A protein surface rich in charged side chains is hard to bind, because a partner must compensate for the water it displaces. The site considered here, on an HTH marR-type domain-containing protein from Sphingomonadaceae, mixed acidic and basic residues with a few nonpolar ones across helices, loops and strands.

Target sequence: MAAADALAPKLGRLQRMTEAAIRDAGDSGLTADEVAARLKMDRWSVQPRTSELRRKGIIRDSGQRRPNITGKAAIVWIAAPAEQPAS

Starting nanobody (VHH): EVQLVESGGGVVQPGGSLRLSCAASGSTSDIIAMAWYRQAPGKQRELVALISVNGLSSSADSVKGRFTISRVNAKDTVYLQMNSLRPEDTALYYCYMLQFSRGRVIEYWGQGTLVTVSS

A model of the two together, with the target as the first chain:
């Protein structure tokens, strides 16, 4: 089996872990940095996962903001209703 | 439950210095970050400086080089050293804390300490 596939399972697993952390946080939600802190991962591993999950409609912008490590107001993510783009 | 108590505010001349402190008490495990915000009359509340539990810190551009945030790891206390104070720094300064509690992020705010910079 080609070594080129070794990265893809890691990214898929990280995406699932990111989704689970956000879902477990309920209505309070998590920023990407808070996900990273909870999973004990660096923020650069987590930030792309939140973009991917948003594009899939799995998480959504709660409208709330909390400061990230750089001091900027970051999106607080919450779980979206099951993947349906329309209610 | 956490309580935040600020101290160190007061009246100071332009160019002067003050040191604010904020003590966190109560159930203070799993702190994510502590920060200082300020709100001047008629203005929106703004972040002044933030320090993570890991010791990484940042500050607003308007105070860079003049204000320094620090945290004593064994104490749940954060400080804001404010140097070269200007009249525009006059504001109510609030301590802020982010904490994980039972899998959720909780925000805590202090009552504020007033800093007045005037001649």
């Amino acid at each position: 089996m080609a070594a080129a596939d070794a990265l893809a399972p890691k990214l898929g697993r990280l995406q699932r872990m990111t989704e689970a952390a956000i879902r477990d946080a309920g209505d309070s939600g998590l920023t990407a940095d808070e996900v990273a802190a909870r999973l004990k991962m660096d923020r650069w591993s987590v930030q792309p996962r939140t973009s991917e999950l948003r594009r899939k409609g799995i998480i959504r912008d709660s409208g709330q903001r909390r400061p990230n490590i750089t001091g900027k107001a970051a999106i607080v993510w919450i779980a979206a209703p099951a993947e349906q783009p329309a209610s | 439950e956490v309580q935040l108590v600020e101290s160190g505010g007061g009246v100071v001349q332009p160019g002067g210095s003050l040191r604010l402190s904020c003590a966190a008490s109560g159930s203070t495990s799993d702190i994510i970050a502590m920060a200082w915000y300020r709100q001047a009359p008629g203005k929106q509340r703004e972040l002044v400086a933030l320090i993570s539990v890991n010791g990484l810190s940042s500050s607003a551009d308007s105070v860079k080089g003049r204000f320094t945030i620090s945290r004593v790891n064994a104490k749940d206390t954060v400080y804001l050293q404010m140097n070269s104070l200007r009249p525009e720094d006059t504001a109510l300064y609030y301590c802020y804390m982010l904490q994980f509690s039972r899998g959720r992020v909780i925000e805590y705010w202090g009552q504020g300490t007033l800093v007045t910079v005037s001649s």

All structures and binding changes were computed, and none was confirmed by measurement. Residues are numbered sequentially along each chain, not by an antibody scheme.

Initially, the nanobody's CDR2 loop lay against target P67 and I69 to G71, while CDR3 reached target A25, E34, A37, R38, R66 and P67. Every mutation was made in the best nanobody so far, called the template.

## Mutant 1: G103Q

G103Q in CDR3 raised predicted affinity. The glycine backbone had hydrogen-bonded to target R38, whereas glutamine rested against target D24. The added side-chain contact may explain the gain, and this mutant became the template.

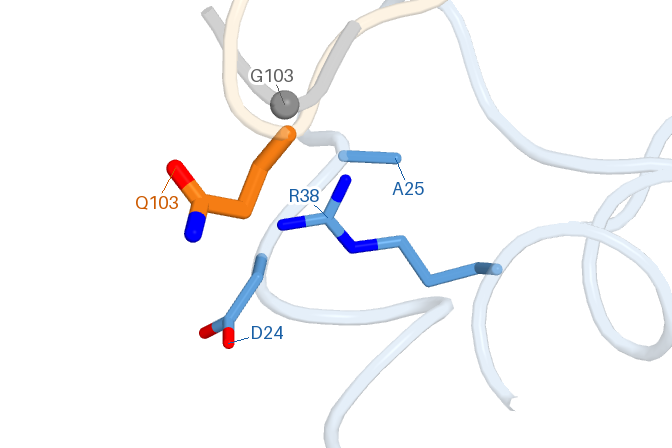
G103Q near target D24, A25 and R38, with the old side chain gray, the new orange and target residues blue. Only one of the repeated predictions is pictured each time, with dashes for its possible hydrogen bonds; the text follows the consensus of the predictions, so the two can differ.

## Mutant 2: S57V/L98R/F100P

S57V/L98R/F100P was predicted to bind far worse. Binder S57 had no stable contact, but L98 had touched target P67, and F100 had covered target E34, A37 and R38. The mutant could not be placed reliably. Losing the aromatic ring was one plausible cause, though it was not isolated.

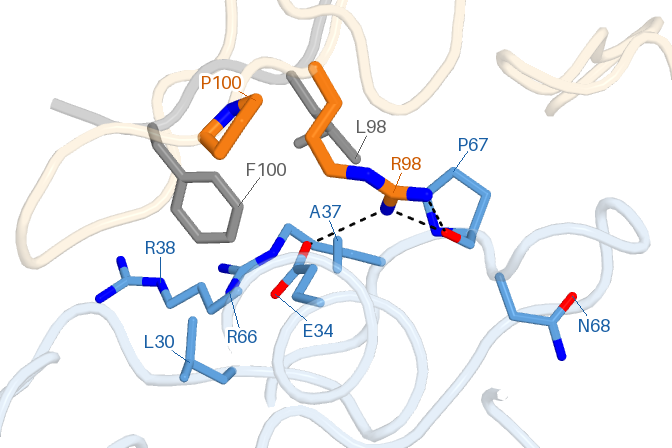
L98R and F100P near target E34, A37, R38 and P67.

## Mutant 3: S52V/L98R/Q103R

S52V/L98R/Q103R was inferior by the score. Valine kept serine's contact with target I69. Binder R98 and R103 formed salt bridges with target E34 and D24, but also approached target R66 and R38, respectively, and binder Y96 left target P67. Repulsion between like charges may have outweighed the new ion pairs.

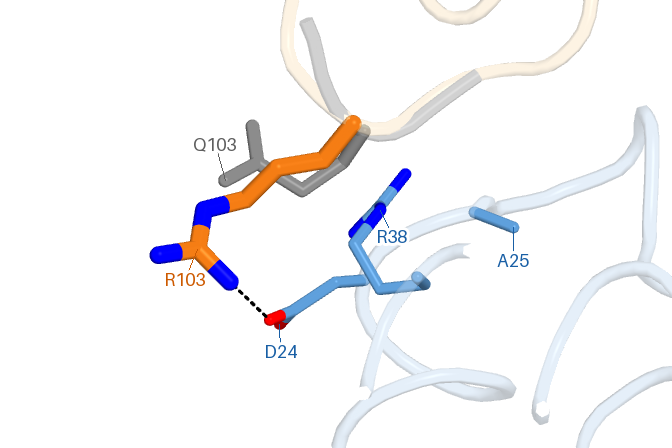
Q103R near target D24, A25 and R38.

## Mutant 4: L50E/R104H/V105L

With L50E/R104H/V105L, predicted affinity fell sharply. Binder L50 had lain on target P67 and I69, R104 had hydrogen-bonded to the backbone of target A25, and V105 had met target E34 and R66. No dependable complex emerged, although a carboxylate would be expected to suit leucine's nonpolar partners poorly.

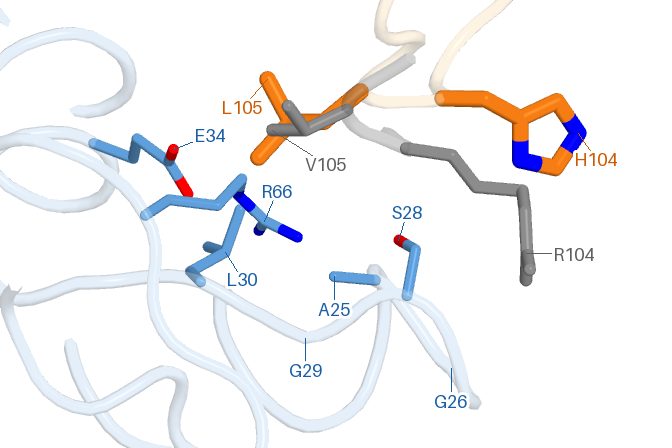
V105L and R104H, overlaid on the template's pose, near target A25, E34 and R66.

## Mutant 5: I32V/S57N/F100Y

I32V/S57N/F100Y was computed to be highly unfavorable. Binder I32, in CDR1, had only grazed target E34, and S57 had no steady partner. F100 was the most engaged, so an added hydroxyl may have fitted badly, but without a trustworthy structure the cause stayed open.

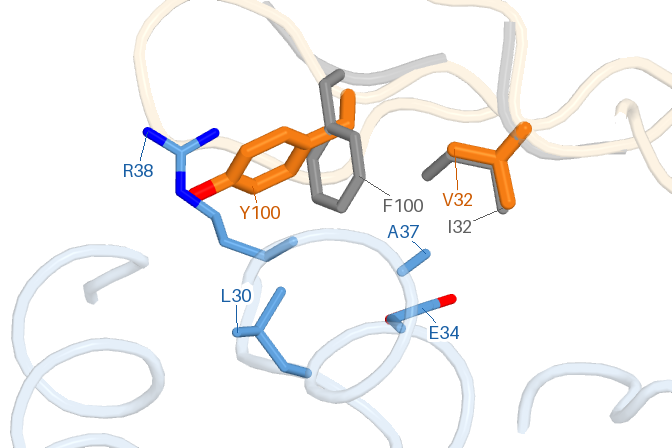
F100Y and I32V, overlaid on the template's pose, near target E34, A37 and R38.

## Mutant 6: I32V/R102L/V105I

I32V/R102L/V105I was predicted to diminish binding greatly. The backbone of binder R102 had hydrogen-bonded to target R38, and V105 had fitted against target E34 and R66. Either CDR3 change, or the shorter CDR1 side chain, could have contributed; the new binding geometry was uncertain.

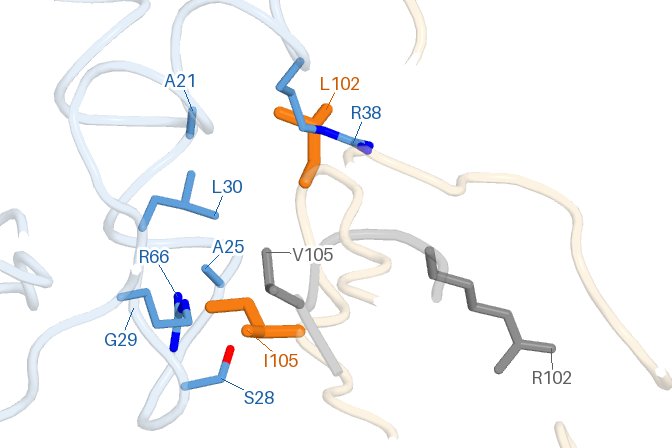
V105I and R102L, overlaid on the template's pose, near target S28, R38 and R66.

## Mutant 7: R102I

R102I alone lowered predicted affinity steeply. The backbone hydrogen bond to target R38 disappeared, binder Q103 left target D24, and binder L56 left target I69. Isoleucine branches close to the main chain and may have disfavored the loop shape that supported these contacts.

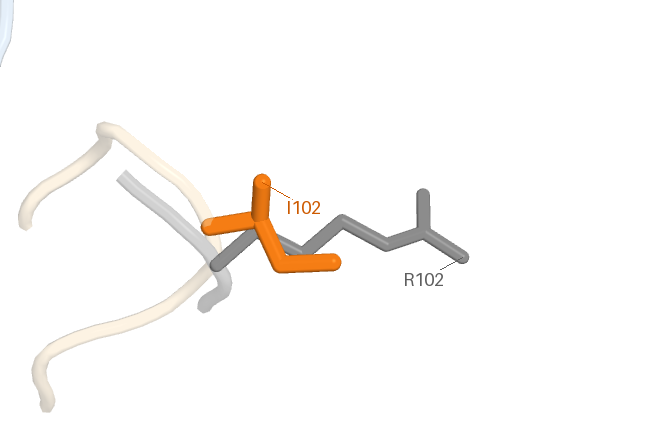
R102I, with the template overlaid on the new pose and no target residue close enough to draw.

## Mutant 8: S58M/Y96I/F100W

S58M/Y96I/F100W was far inferior by the score. Binder S58 had hydrogen-bonded to the target backbone at I69 and G71, and Y96 had touched target P67. The mutations removed a hydroxyl at 58 and a ring at 96 while enlarging the ring at 100. With no reliable placement, their effects could not be separated.

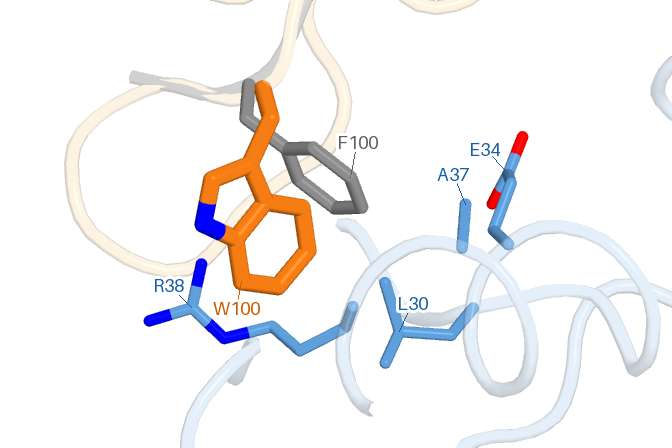
F100W, overlaid on the template's pose, near target L30, E34, A37 and R38.

## Mutant 9: V105A

V105A was predicted to bind much worse. Valine had nestled against target E34 and R66, whereas alanine gave no convincing complex. The two lost methyl groups probably supplied useful packing, since even charged side chains offer nonpolar stems.

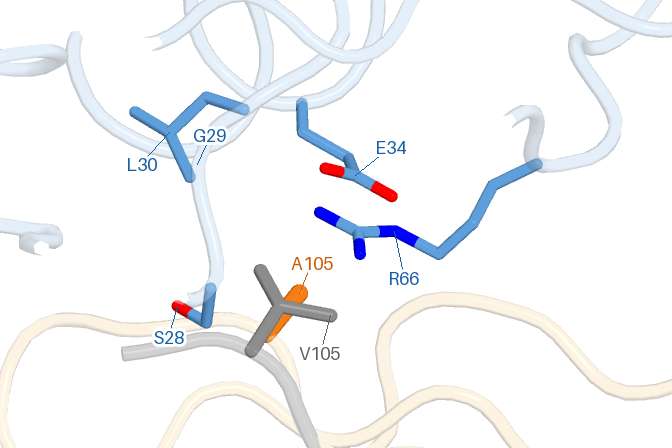
V105A, overlaid on the template's pose, near target S28, E34 and R66.

## Mutant 10: L50E/F100W/R104W

Predicted affinity dropped greatly with L50E/F100W/R104W. It introduced charge where leucine had met target P67 and I69, and bulky rings at positions facing target R38 and A25. The bound arrangement was unresolved. L50E and F100W had each now appeared in two unfavorable combinations, which cast suspicion on both but proved nothing about either.

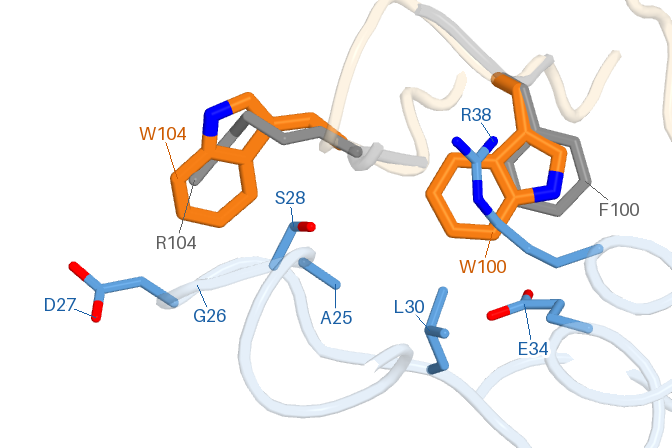
F100W and R104W, overlaid on the template's pose, near target A25, E34 and R38.

## Mutant 11: S52F/L56Q/Q103P

S52F/L56Q/Q103P was predicted to boost binding. Serine had reached only target I69, but phenylalanine also covered target D33, E34 and A37, bridging a loop and a helix. Binder Q56 kept leucine's contact with target I69, while P103 exchanged packing on target D24 for a main-chain hydrogen bond with target G26.

The nanobody shifted. Its D30 gained a salt bridge with target R38, and its I32 settled against target E34 and R38, while L47 and S58 lost contacts around target G71. The broad reach of the new ring was a likely contributor, and all three mutations entered the template.

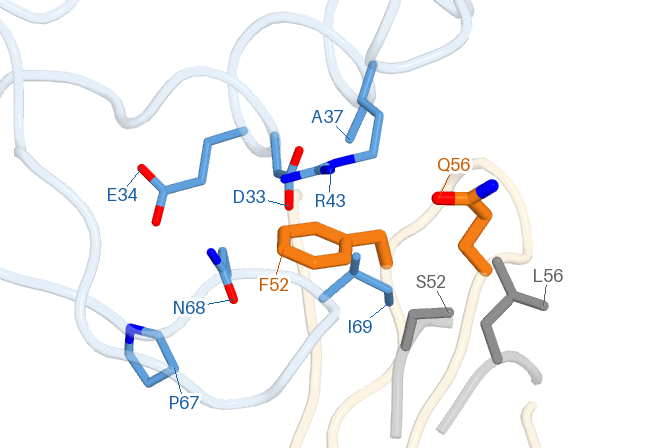
S52F and L56Q near target D33, E34, A37 and I69.

## Mutant 12: R102G

R102G left predicted affinity essentially unchanged. Arginine had by now formed a salt bridge with target D24; glycine instead made a backbone hydrogen bond to target R38. Contacts around target G71 returned, while binder D30 and I32 lost target R38, and F52 lost target E34. The exchanges apparently balanced, and the template kept R102.

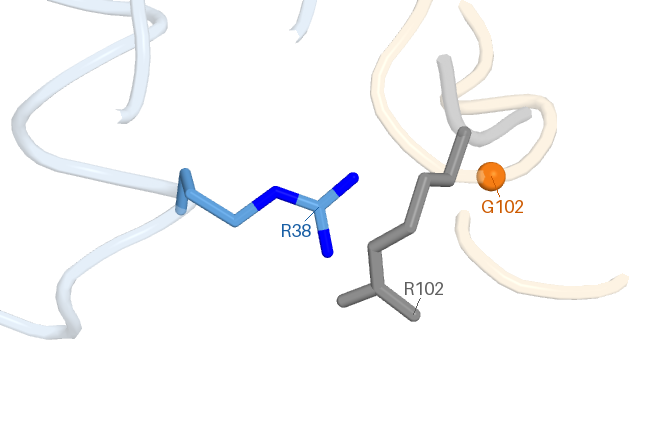
R102G near target R38, with the template overlaid on the new pose.

## Mutant 13: F52T

F52T was computed to be strongly unfavorable. Where the ring had spanned target D33, E34, A37 and I69, threonine merely brushed the latter two. Binder L50 and N54 also lost contacts. This single mutation supported the inference that position 52 needed a large side chain to span the site.

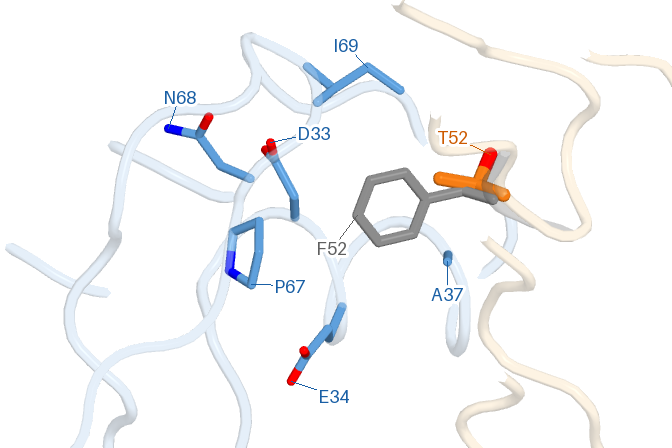
F52T near target D33, E34, A37 and I69.

## Mutant 14: L50F/Q56L/S58N

L50F/Q56L/S58N, all in CDR2, was predicted to bind far worse. Phenylalanine made slighter contact with target P67 than leucine had, while binder L56 and N58 preserved the interactions with target I69. These modest differences did not explain so large a loss.

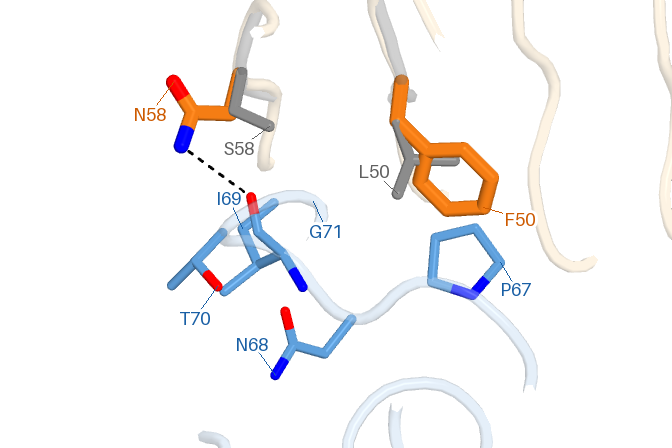
S58N and L50F near target P67, I69 and G71.

## Mutant 15: F52I/N54G/F100R

F52I/N54G/F100R greatly reduced predicted affinity. It removed the bridging ring at 52, an asparagine that touched target A37, and the ring at 100, which now lay on target D24, A25 and R38. No reliable complex was obtained, but the result was consistent with that of F52T.

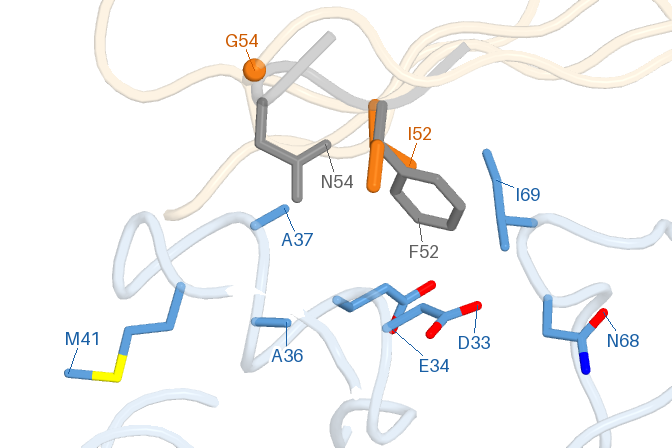
F52I and N54G near target D33, E34, A37 and I69.

## Mutant 16: L50I/V53F/S58G

L50I/V53F/S58G was superior by the score. Position 50 moved its contact from target P67 to I69. Binder F53 only skimmed target A37 and K40, whereas valine had rested on the former, and G58 gave up serine's hydrogen bond to target I69. Elsewhere, binder L47 regained target G71, and N54 gained target A36 and K40. The benefit may therefore have come from a resettling of CDR2. All three mutations were carried forward.

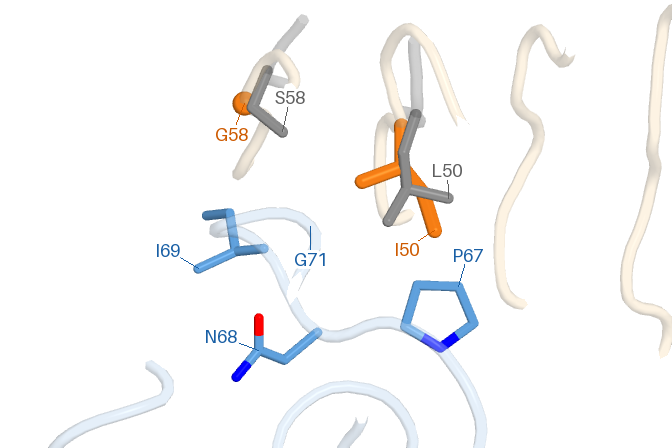
L50I and S58G near target P67, N68, I69 and G71.

## Mutant 17: I32Y

I32Y was predicted to diminish binding severely and was not kept. Isoleucine had touched target E34 and R38; tyrosine touched target E34 and A37, and the nanobody shifted. Despite some new packing, binder D30 lost its salt bridge with target R38, and I50 left target I69. The ring was probably too large for the existing arrangement.

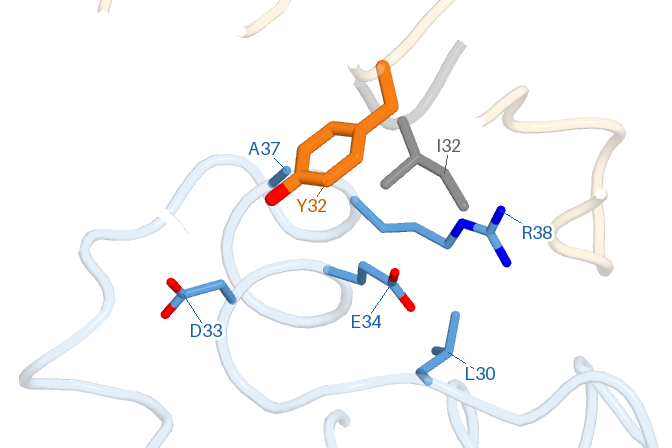
I32Y near target E34, A37 and R38.

## What the target wants from a binder

Mutant 16 was the best design and was predicted to bind far better than the starting nanobody. In total it carried L50I/S52F/V53F/L56Q/S58G/G103P.

Final sequence: EVQLVESGGGVVQPGGSLRLSCAASGSTSDIIAMAWYRQAPGKQRELVAIIFFNGQSGSADSVKGRFTISRVNAKDTVYLQMNSLRPEDTALYYCYMLQFSRPRVIEYWGQGTLVTVSS

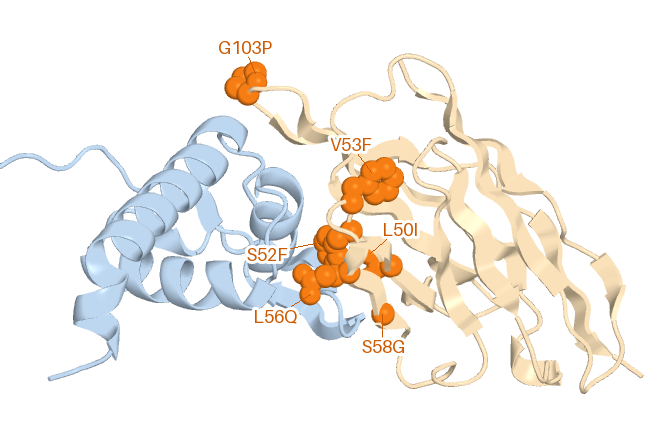
The final complex, with the target pale blue, the binder pale orange and side chains that differ from the start as orange spheres.

The predictions favored nonpolar packing supported by polar contacts. The clearest preference was for phenylalanine at binder position 52, reaching from the target helix at D33, E34 and A37 to target N68 and I69. Single mutations also supported moderately sized aliphatic residues at 32 and 105, although V105 was tested before it moved to target S28.

Other features had less direct support. Binder F100 covered target D24, A25 and R38, while L47, I50 and L98 lined the target stretch from R66 to G71. Binder D30 and R102 paired with target R38 and D24, although the latter bridge appeared dispensable. Binder N54, Q56 and P103 hydrogen-bonded to the target backbone at M41, R43 and G26, respectively.

The predictions disfavored shrinking binder residue 52 or 105, tyrosine at 32 and isoleucine at 102. Less certainly, because the evidence came from combined mutations, they disfavored replacing F100, placing a negative charge at 50, and adding arginines beside the target's own.